A minibinder against a Bacillus safensis GP-PDE domain-containing protein

The target was a GP-PDE domain-containing protein from Bacillus safensis, or possibly one domain of it, with this sequence: MYIIAHRGSSSAAPENTIAAFDLAVQQGADYIELDVQLTMDQHVAVIHDDTVNRTTNGSGLVKSYTLDRLKKLDAGSWFDSQYANERIPTLQEILKRYAHRVGILIEIKHPKRQIGIEKAVVDIINRFAYSRHIMVQSFDANALQRVKAYAPSLRTAFIIKPSAFKLTKKKNSGVQLLCQLP

The starting design was a minibinder of 70 residues: MNQYVLIRKGEKTLYLAVTEEELEEVVRLKRSGDKEGLRKILKKIAEENMRKLYGDNDELFEAVIKEFFE

Here is the predicted structure of the unmutated complex.
């Protein structure tokens, strides 16, 4: 059974920040999971939403920010004021800090809204020797085909929610079969 | 094997190793909206994965089915 820190230790620290990832590694996570978006100037930012509004003190689309402007946003105070110094990371910063220490799961969000994201992600991954500990995942099968075309040996995962194969909504059973994060 | 299907249920995740043929069929069934076909192939793949990892463990298999498919 593997412990996967979804957006880091996101119940105890602000999601998709170094604070959340550091805490996940300290807590013994086997994998950290993160989300990526392109900036206006084509850097790969680590953030779940295509806007900055929910998880920062700013507003607007991630793709409307340069990396320099994005780095000025407070990415932690929305969660708790002790995290006011947290910033939106780049994928390169996260791989540099963690790829030799823990497995990394990278989710590509809305690839049609982010032309070039697959190549940008693969190019960054290829700068590091630990690519076998990295997996790219997406709800979009075409995005994964493009990732595989750029990097045939890179591990990929096609994401499905149970709603895609269940006829009716049901209560969660509460039985834990795979790693759950606190 | 380099490719997976991942079933995400809230904070719980099940990773299933898949062949290229299995992935193509899973994608086809999902795109067509064939919920019963998708459920059947995913349950079959889950059973195959679990037998490879844990042998014939009916209790574990039934727990996984209950959690992710019911």
């Amino acid at each position: 059974m593997y412990i996967i820190a979804h957006r880091g230790s996101s119940s105890a620290a602000p999601e998709n920040t170094i604070a959340a990832f550091d805490l996940a590694v300290q807590q013994g996570a086997d994998y950290i999971e993160l989300d990526v978006q392109l900036t206006m100037d084509q850097h790969v930012a680590v953030i779940h939403d295509d806007t900055v509004n929910r998880t920062t003190n700013g507003s607007g689309l991630v793709k409307s920010y340069t990396l320099d402007r994005l780095k000025k946003l407070d990415a932690g105070s929305w969660f708790d004021s002790q995290y006011a110094n947290e910033r939106i990371p780049t994928l390169q910063e996260i791989l540099k800090r963690y790829a030799h220490r823990v497995g990394i799961l990278i989710e590509i969000k809305h690839p049609k809204r982010q032309i070039g994201i697959e190549k940008a992600v693969v190019d960054i991954i290829n700068r590091f020797a630990y690519s076998r500990h990295i997996m790219v995942q997406s709800f979009d099968a075409n995005a994964l085909q493009r990732v595989k075309a750029y990097a045939p040996s890179l591990r990929t995962a096609f994401i499905i929610k149970p709603s895609a194969f269940k006829l009716t909504k049901k209560k969660n059973s509460g039985v834990q079969l795979l790693c759950q994060l606190p | 094997m380099n490719q997976y299907v991942l079933i995400r249920k809230g904070e719980k995740t099940l990773y299933l190793a898949v062949t290229e043929e299995e992935l193509e069929e899973v994608v086809r069934l999902k795109r067509s909206g064939d919920k019963e076909g998708l459920r059947k192939i995913l349950k079959k793949i889950a059973e195959e994965n679990m037998r490879k990892l844990y042998g014939d463990n009916d209790e574990l298999f039934e727990a996984v089915i209950k959690e992710f498919f019911e």

All structures and changes in binding described here came from computation, not from measurement.

The binder's first strand lay alongside a target strand, forming backbone hydrogen bonds with the target's T156, F158 and I160. Its first helix covered the target's F158, while side chains from its second and third helices gathered around the target's F165. The binder's R8 formed a salt bridge with the target's E107, and Y15, on its second strand, rested against the target's I4 and M135.

1. The first candidate combined L6N and K30H. In the binder's first strand, L6 had lain against the target's Q137, A157 and I159, while K30, in the first helix, had touched the target's F158 and I160. Computed binding went up, and this became the current lead. N6 kept the backbone pairing and formed a hydrogen bond with Q137, and H30 retained both of the lysine's partners. An amide plausibly suited the polar glutamine better than leucine had, but neither mutation was tested alone, so the credit could not be assigned.

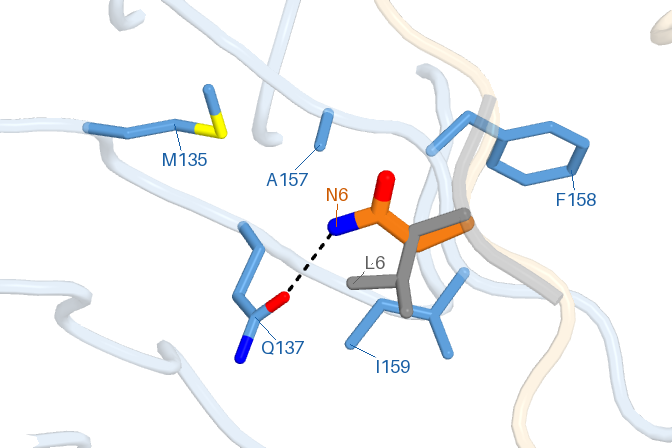
L6N near the target's Q137, A157 and I159, with the old side chain gray, the new one orange and target residues blue. In every panel, a dashed line is a polar contact in that particular model; the text goes by what most predictions agree on, which may be fewer bonds.

2. N2K and R8K were made together. The binder's N2, in the opening loop, had touched the target's R155 and paired with its T156 backbone; R8, in the first strand, had by now formed salt bridges with the target's E33 and E107. The candidate was a poorer predicted binder and was set aside. K2 lost the backbone bond, K8 bridged only to E107, and the binder shifted, its Q3 no longer resting on the target's K148. Lysine may have been unable to span both acids as arginine's broad guanidinium group had, although the frayed pairing could also have been responsible.

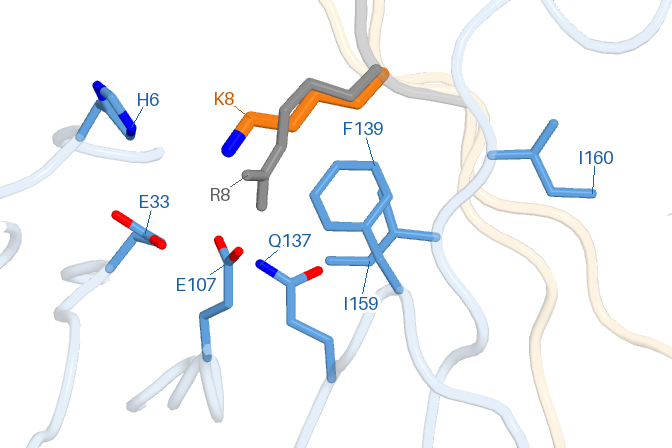
R8K with the target's E33, E107 and I159.

3. K12L replaced a lysine in the binder's second strand that had only grazed the target's N172, S173, V175 and Q176. The result was a predicted loss, so lysine stayed. Leucine settled more closely against the target's V175, Q176 and L177, and these added contacts did not explain the decline.

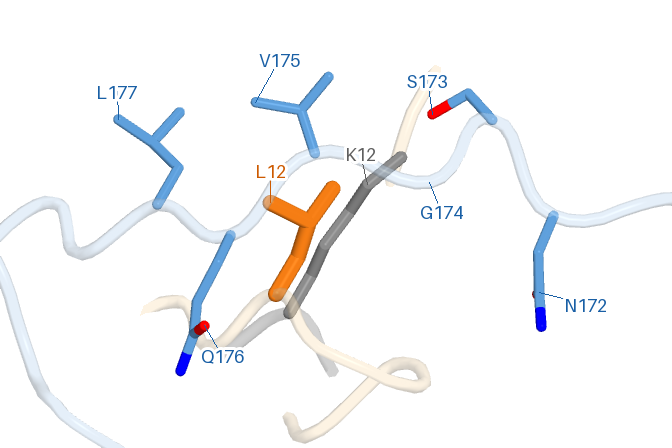
K12L beside the target's stretch from N172 to L177.

4. This candidate carried I7F and L53Q. The binder's I7, in the first strand, had nestled against the target's P162 and F165, and L53, in the second helix, had touched the target's Q180. Computed binding fell sharply, and both mutations were dropped. F7 kept F165 but exchanged P162 for the target's I160, Q53 added a hydrogen bond to Q180, and the binder's K35 lost its bond to the target's S163 backbone. The larger ring may have crowded the cluster around F165, though a cost from L53Q could not be excluded.

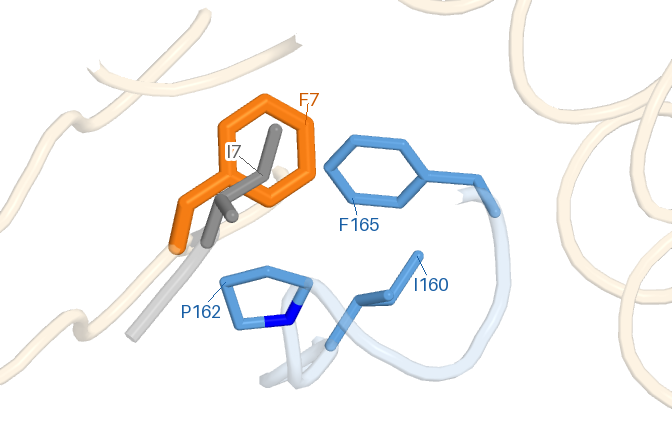
I7F among the target's I160, P162 and F165.

5. E70Y altered the binder's last residue, whose backbone had hydrogen-bonded to the target's K166. Predicted binding was essentially unchanged, and the current lead stood. Tyrosine made only glancing contact with K166, which suggested that the original bond contributed little.

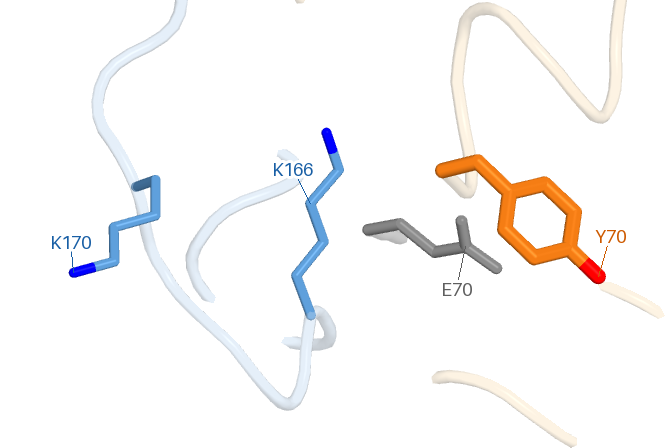
E70Y with the target's K166 and K170.

6. T13S removed a methyl group from the binder's second strand, where threonine had only brushed the target's L177. The candidate was predicted to bind better and became the current lead. Serine itself had no lasting contact with the target. Elsewhere, the binder's Y15 gained a hydrogen bond to the target's Q137 and contact with its A157, and the binder's E20 formed a salt bridge with the target's K148, while R8 lost its bridge to the target's E33. The benefit was probably indirect, arising from a small adjustment in how the binder sat.

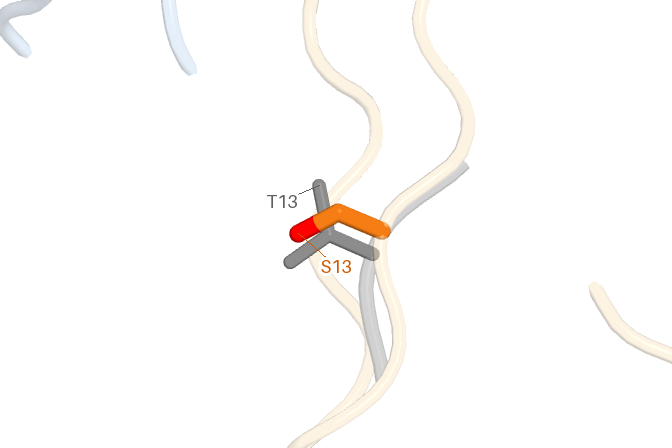
T13S, with no target residue near enough to be drawn.

7. N2Y was paired with I7V. The binder's N2 had met the target's R155 and T156, and I7 had lain against the target's P162 and F165. Computed binding went down, and neither mutation was kept. Y2 preserved the backbone bond to T156 but lost R155, while V7 reached only F165. Valine may have been too short to fill the space beside P162, but its effect could not be separated from that of the tyrosine.

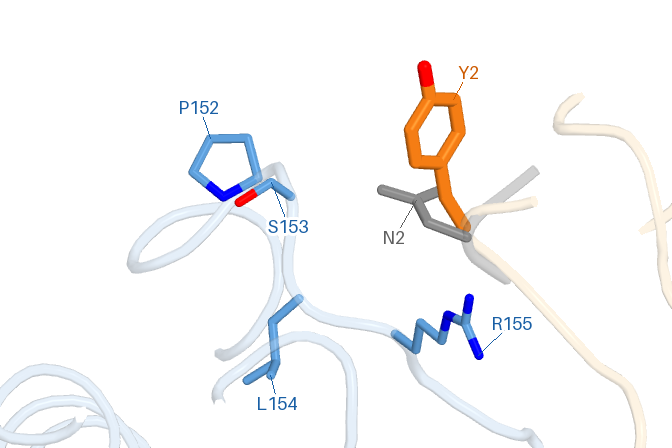
N2Y beside the target's loop from P152 to R155.

8. E70T put a small polar residue at the binder's end, where glutamate had bonded through its backbone to the target's K166. There was no appreciable predicted gain or loss, and glutamate remained. Threonine made the same backbone bond, so the negative side chain appeared dispensable.

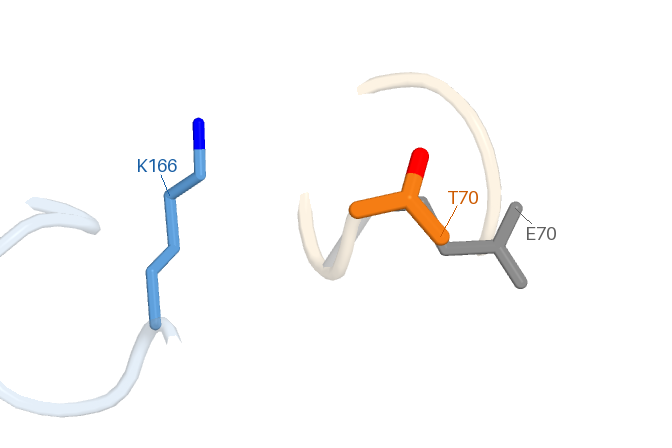
E70T next to the target's K166.

9. In the binder's first helix, R31K replaced an arginine that had hydrogen-bonded to the target's N142. The candidate was predicted to bind about as well as the current lead and was not adopted. Lysine found no stable partner on the target. The lost bond was probably worth little, as is common where water can take a partner's place.

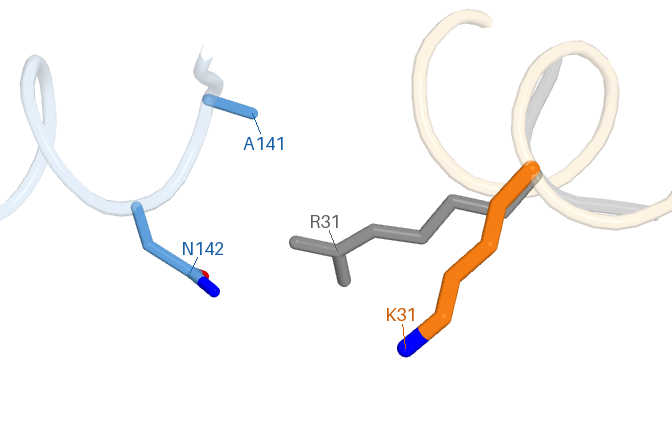
R31K near the target's A141 and N142.

10. E70L exchanged the binder's terminal glutamate, with its backbone bond to the target's K166, for a hydrophobic residue. Computed binding held level, leaving the current lead in place. Leucine scarcely reached K166. With aromatic, polar and aliphatic replacements all tolerated, this position seemed to have little influence on recognition.

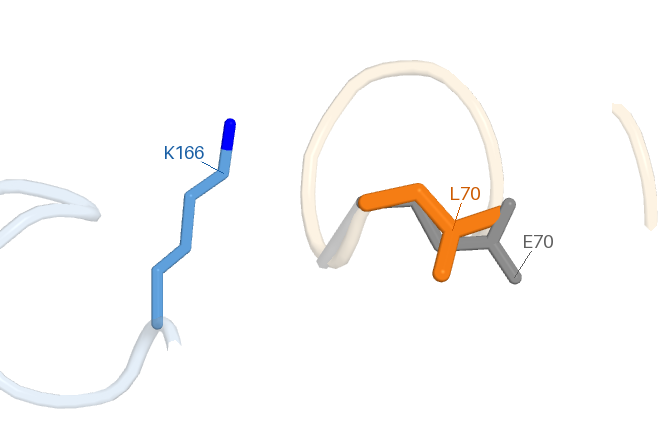
E70L alongside the target's K166.

11. Q3Y changed a glutamine in the binder's first strand that had hydrogen-bonded to the target's K148. Predicted binding stayed much the same, and the mutation was not carried forward. The tyrosine leaned on K148, which gained a hydrogen bond to the binder's N2 backbone but lost its salt bridge with the binder's E20. One way of holding the lysine had apparently been traded for another of similar value.

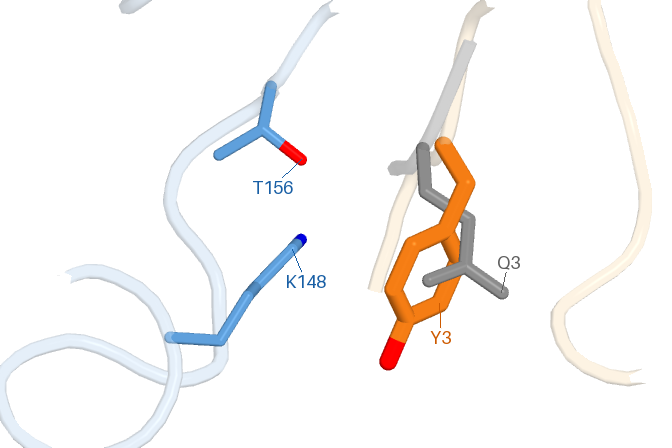
Q3Y with the target's K148 and T156.

12. Y4F and L53E came together. The binder's Y4, in the first strand, had rested on the target's M135, R155 and A157 and paired with the backbone of its T156 and F158; L53, in the second helix, no longer had a consistent target contact. The pair proved neutral for predicted binding and was left out. F4 reproduced the tyrosine's contacts and E53 stayed clear of the target, suggesting that the ring mattered more than its hydroxyl.

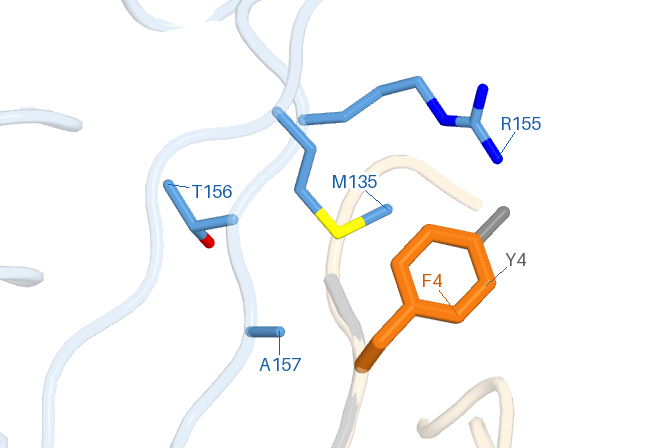
Y4F among the target's M135, R155, T156 and A157.

13. L42F enlarged a residue in the binder's second helix that had sat against the target's F165. This made a poorer predicted binder, and leucine was retained. F42 touched both F165 and the target's I160, but the binder's V5 lost its own contact with I160. The ring probably intruded on a space that was already well filled, displacing a neighbor.

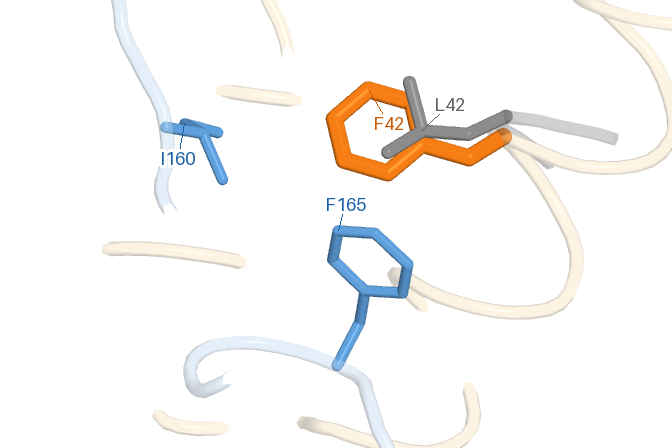
L42F with the target's I160 and F165.

14. Y4F was then made alone, at the binder tyrosine that had lain across the target's M135, R155 and A157. Computed binding hardly moved, and the current lead kept its tyrosine. Side-chain contacts and backbone pairing were again preserved, which supported more directly the inference that the hydroxyl was unnecessary.

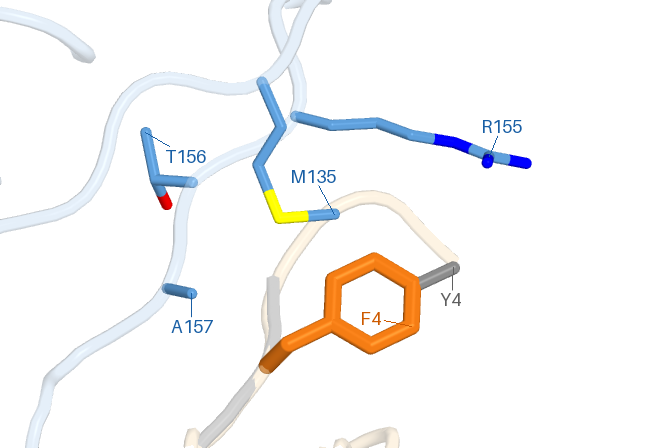
Y4F beside the target's M135, R155 and A157.

15. R39I replaced an arginine in the binder's second helix that had bordered the target's F165. The candidate was an equivalent predicted binder and was not taken further. Isoleucine maintained that contact, and the binder's K35 gained one with the target's A164. Arginine's charge did not appear to be needed there.

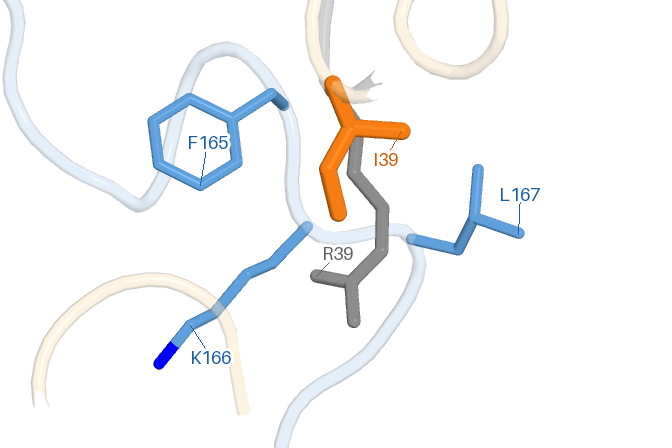
R39I near the target's F165, K166 and L167.

16. H30Y revisited the binder's first helix, where histidine had covered the target's F158 and I160. No clear change in predicted binding followed, so histidine stayed. Tyrosine kept F158 but touched the target's A164 in place of I160, and the binder's K35 also reached A164. The site seemed able to accommodate either ring, with the new contacts perhaps offsetting the lost one.

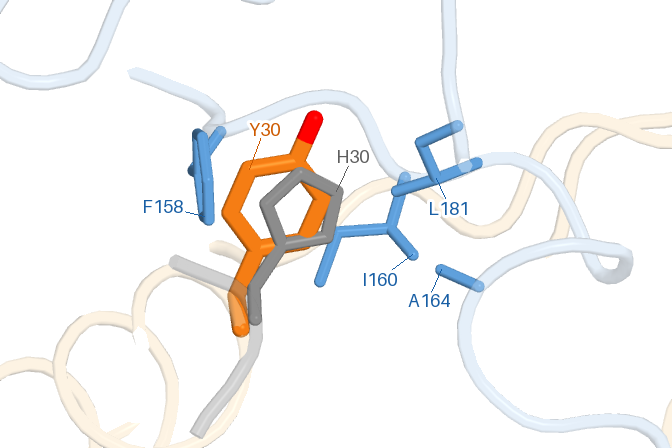
H30Y with the target's F158, I160 and A164.

17. R39S greatly shortened the binder's second-helix arginine that had flanked the target's F165. Computed binding was about the same, and the current lead was retained. Even serine still touched F165. Taken with the isoleucine result, this suggested that the contact required neither length nor charge.

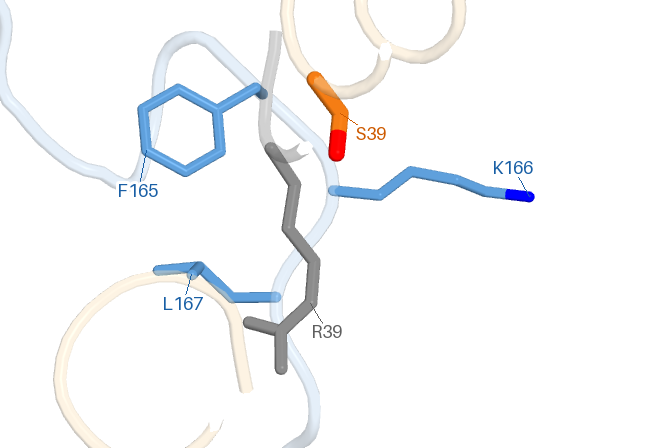
R39S beside the target's F165, K166 and L167.

18. Y4F was combined with E59P. The binder's Y4 had contacted the target's M135, R155 and A157, whereas E59, in the third helix, had no regular partner on the target. The candidate was predicted to bind much like the current lead and did not replace it. F4 again preserved the contacts, and P59 remained off the interface. Proline can disrupt a helix, but any such effect here apparently did not reach the binding surface.

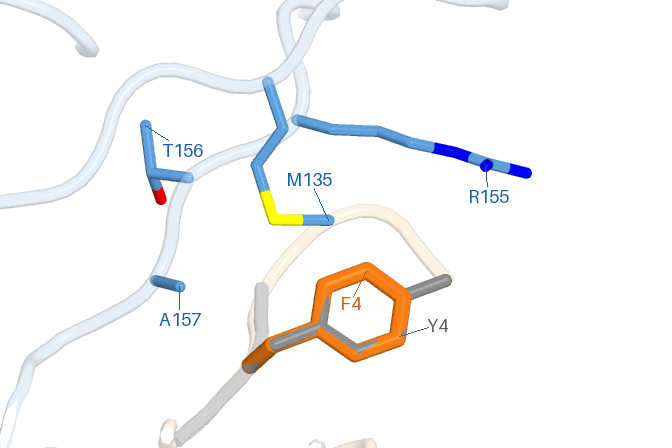
Y4F against the target's M135, R155, T156 and A157.

The best design overall was the sixth candidate, carrying L6N, T13S and K30H. It was predicted to bind far better than the starting design, and its interface was modelled with confidence.

Its sequence was: MNQYVNIRKGEKSLYLAVTEEELEEVVRLHRSGDKEGLRKILKKIAEENMRKLYGDNDELFEAVIKEFFE

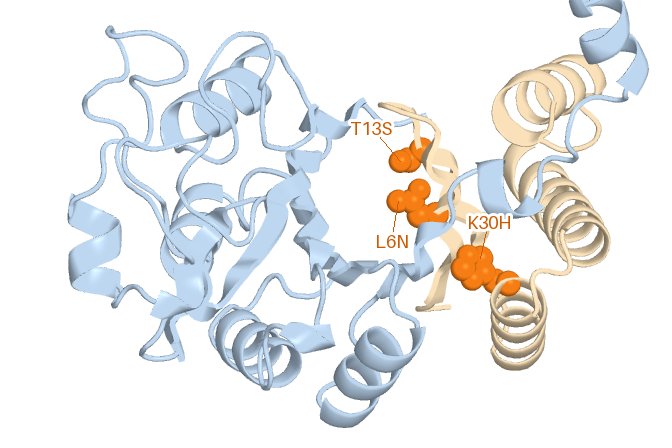
The whole final complex, with the target pale blue, the binder pale orange and the side chains changed by L6N, T13S and K30H as orange spheres.

The predictions favored a binder whose first strand paired with the target's backbone at T156, F158 and I160. Along that binder strand, they supported an aromatic ring at position 4, either tyrosine or phenylalanine, with valine at 5 against the target's I160 and isoleucine at 7 against its P162 and F165. The favored polar residues were asparagine at 2, asparagine at 6 facing the target's Q137, and arginine at 8 facing its E107, although the evidence for positions 2, 6, 7 and 8 came from paired mutations. On the binder's second strand, serine was preferred to threonine at 13, with Y15 supplying both packing and a hydrogen bond.

The modelled interface also enclosed the target's F158 with the binder's L23, V26, V27 and a histidine or tyrosine at 30, and the target's F165 with the binder's I7, L38, L42 and F69. Fit appeared to count for more than bulk around F165. The predictions argued against phenylalanine at binder position 42 and probably at 7, against leucine at 12, and against lysines at 2 and 8 together. Binder positions 3, 31, 39 and 70 accepted every replacement tried, but none offered a predicted gain.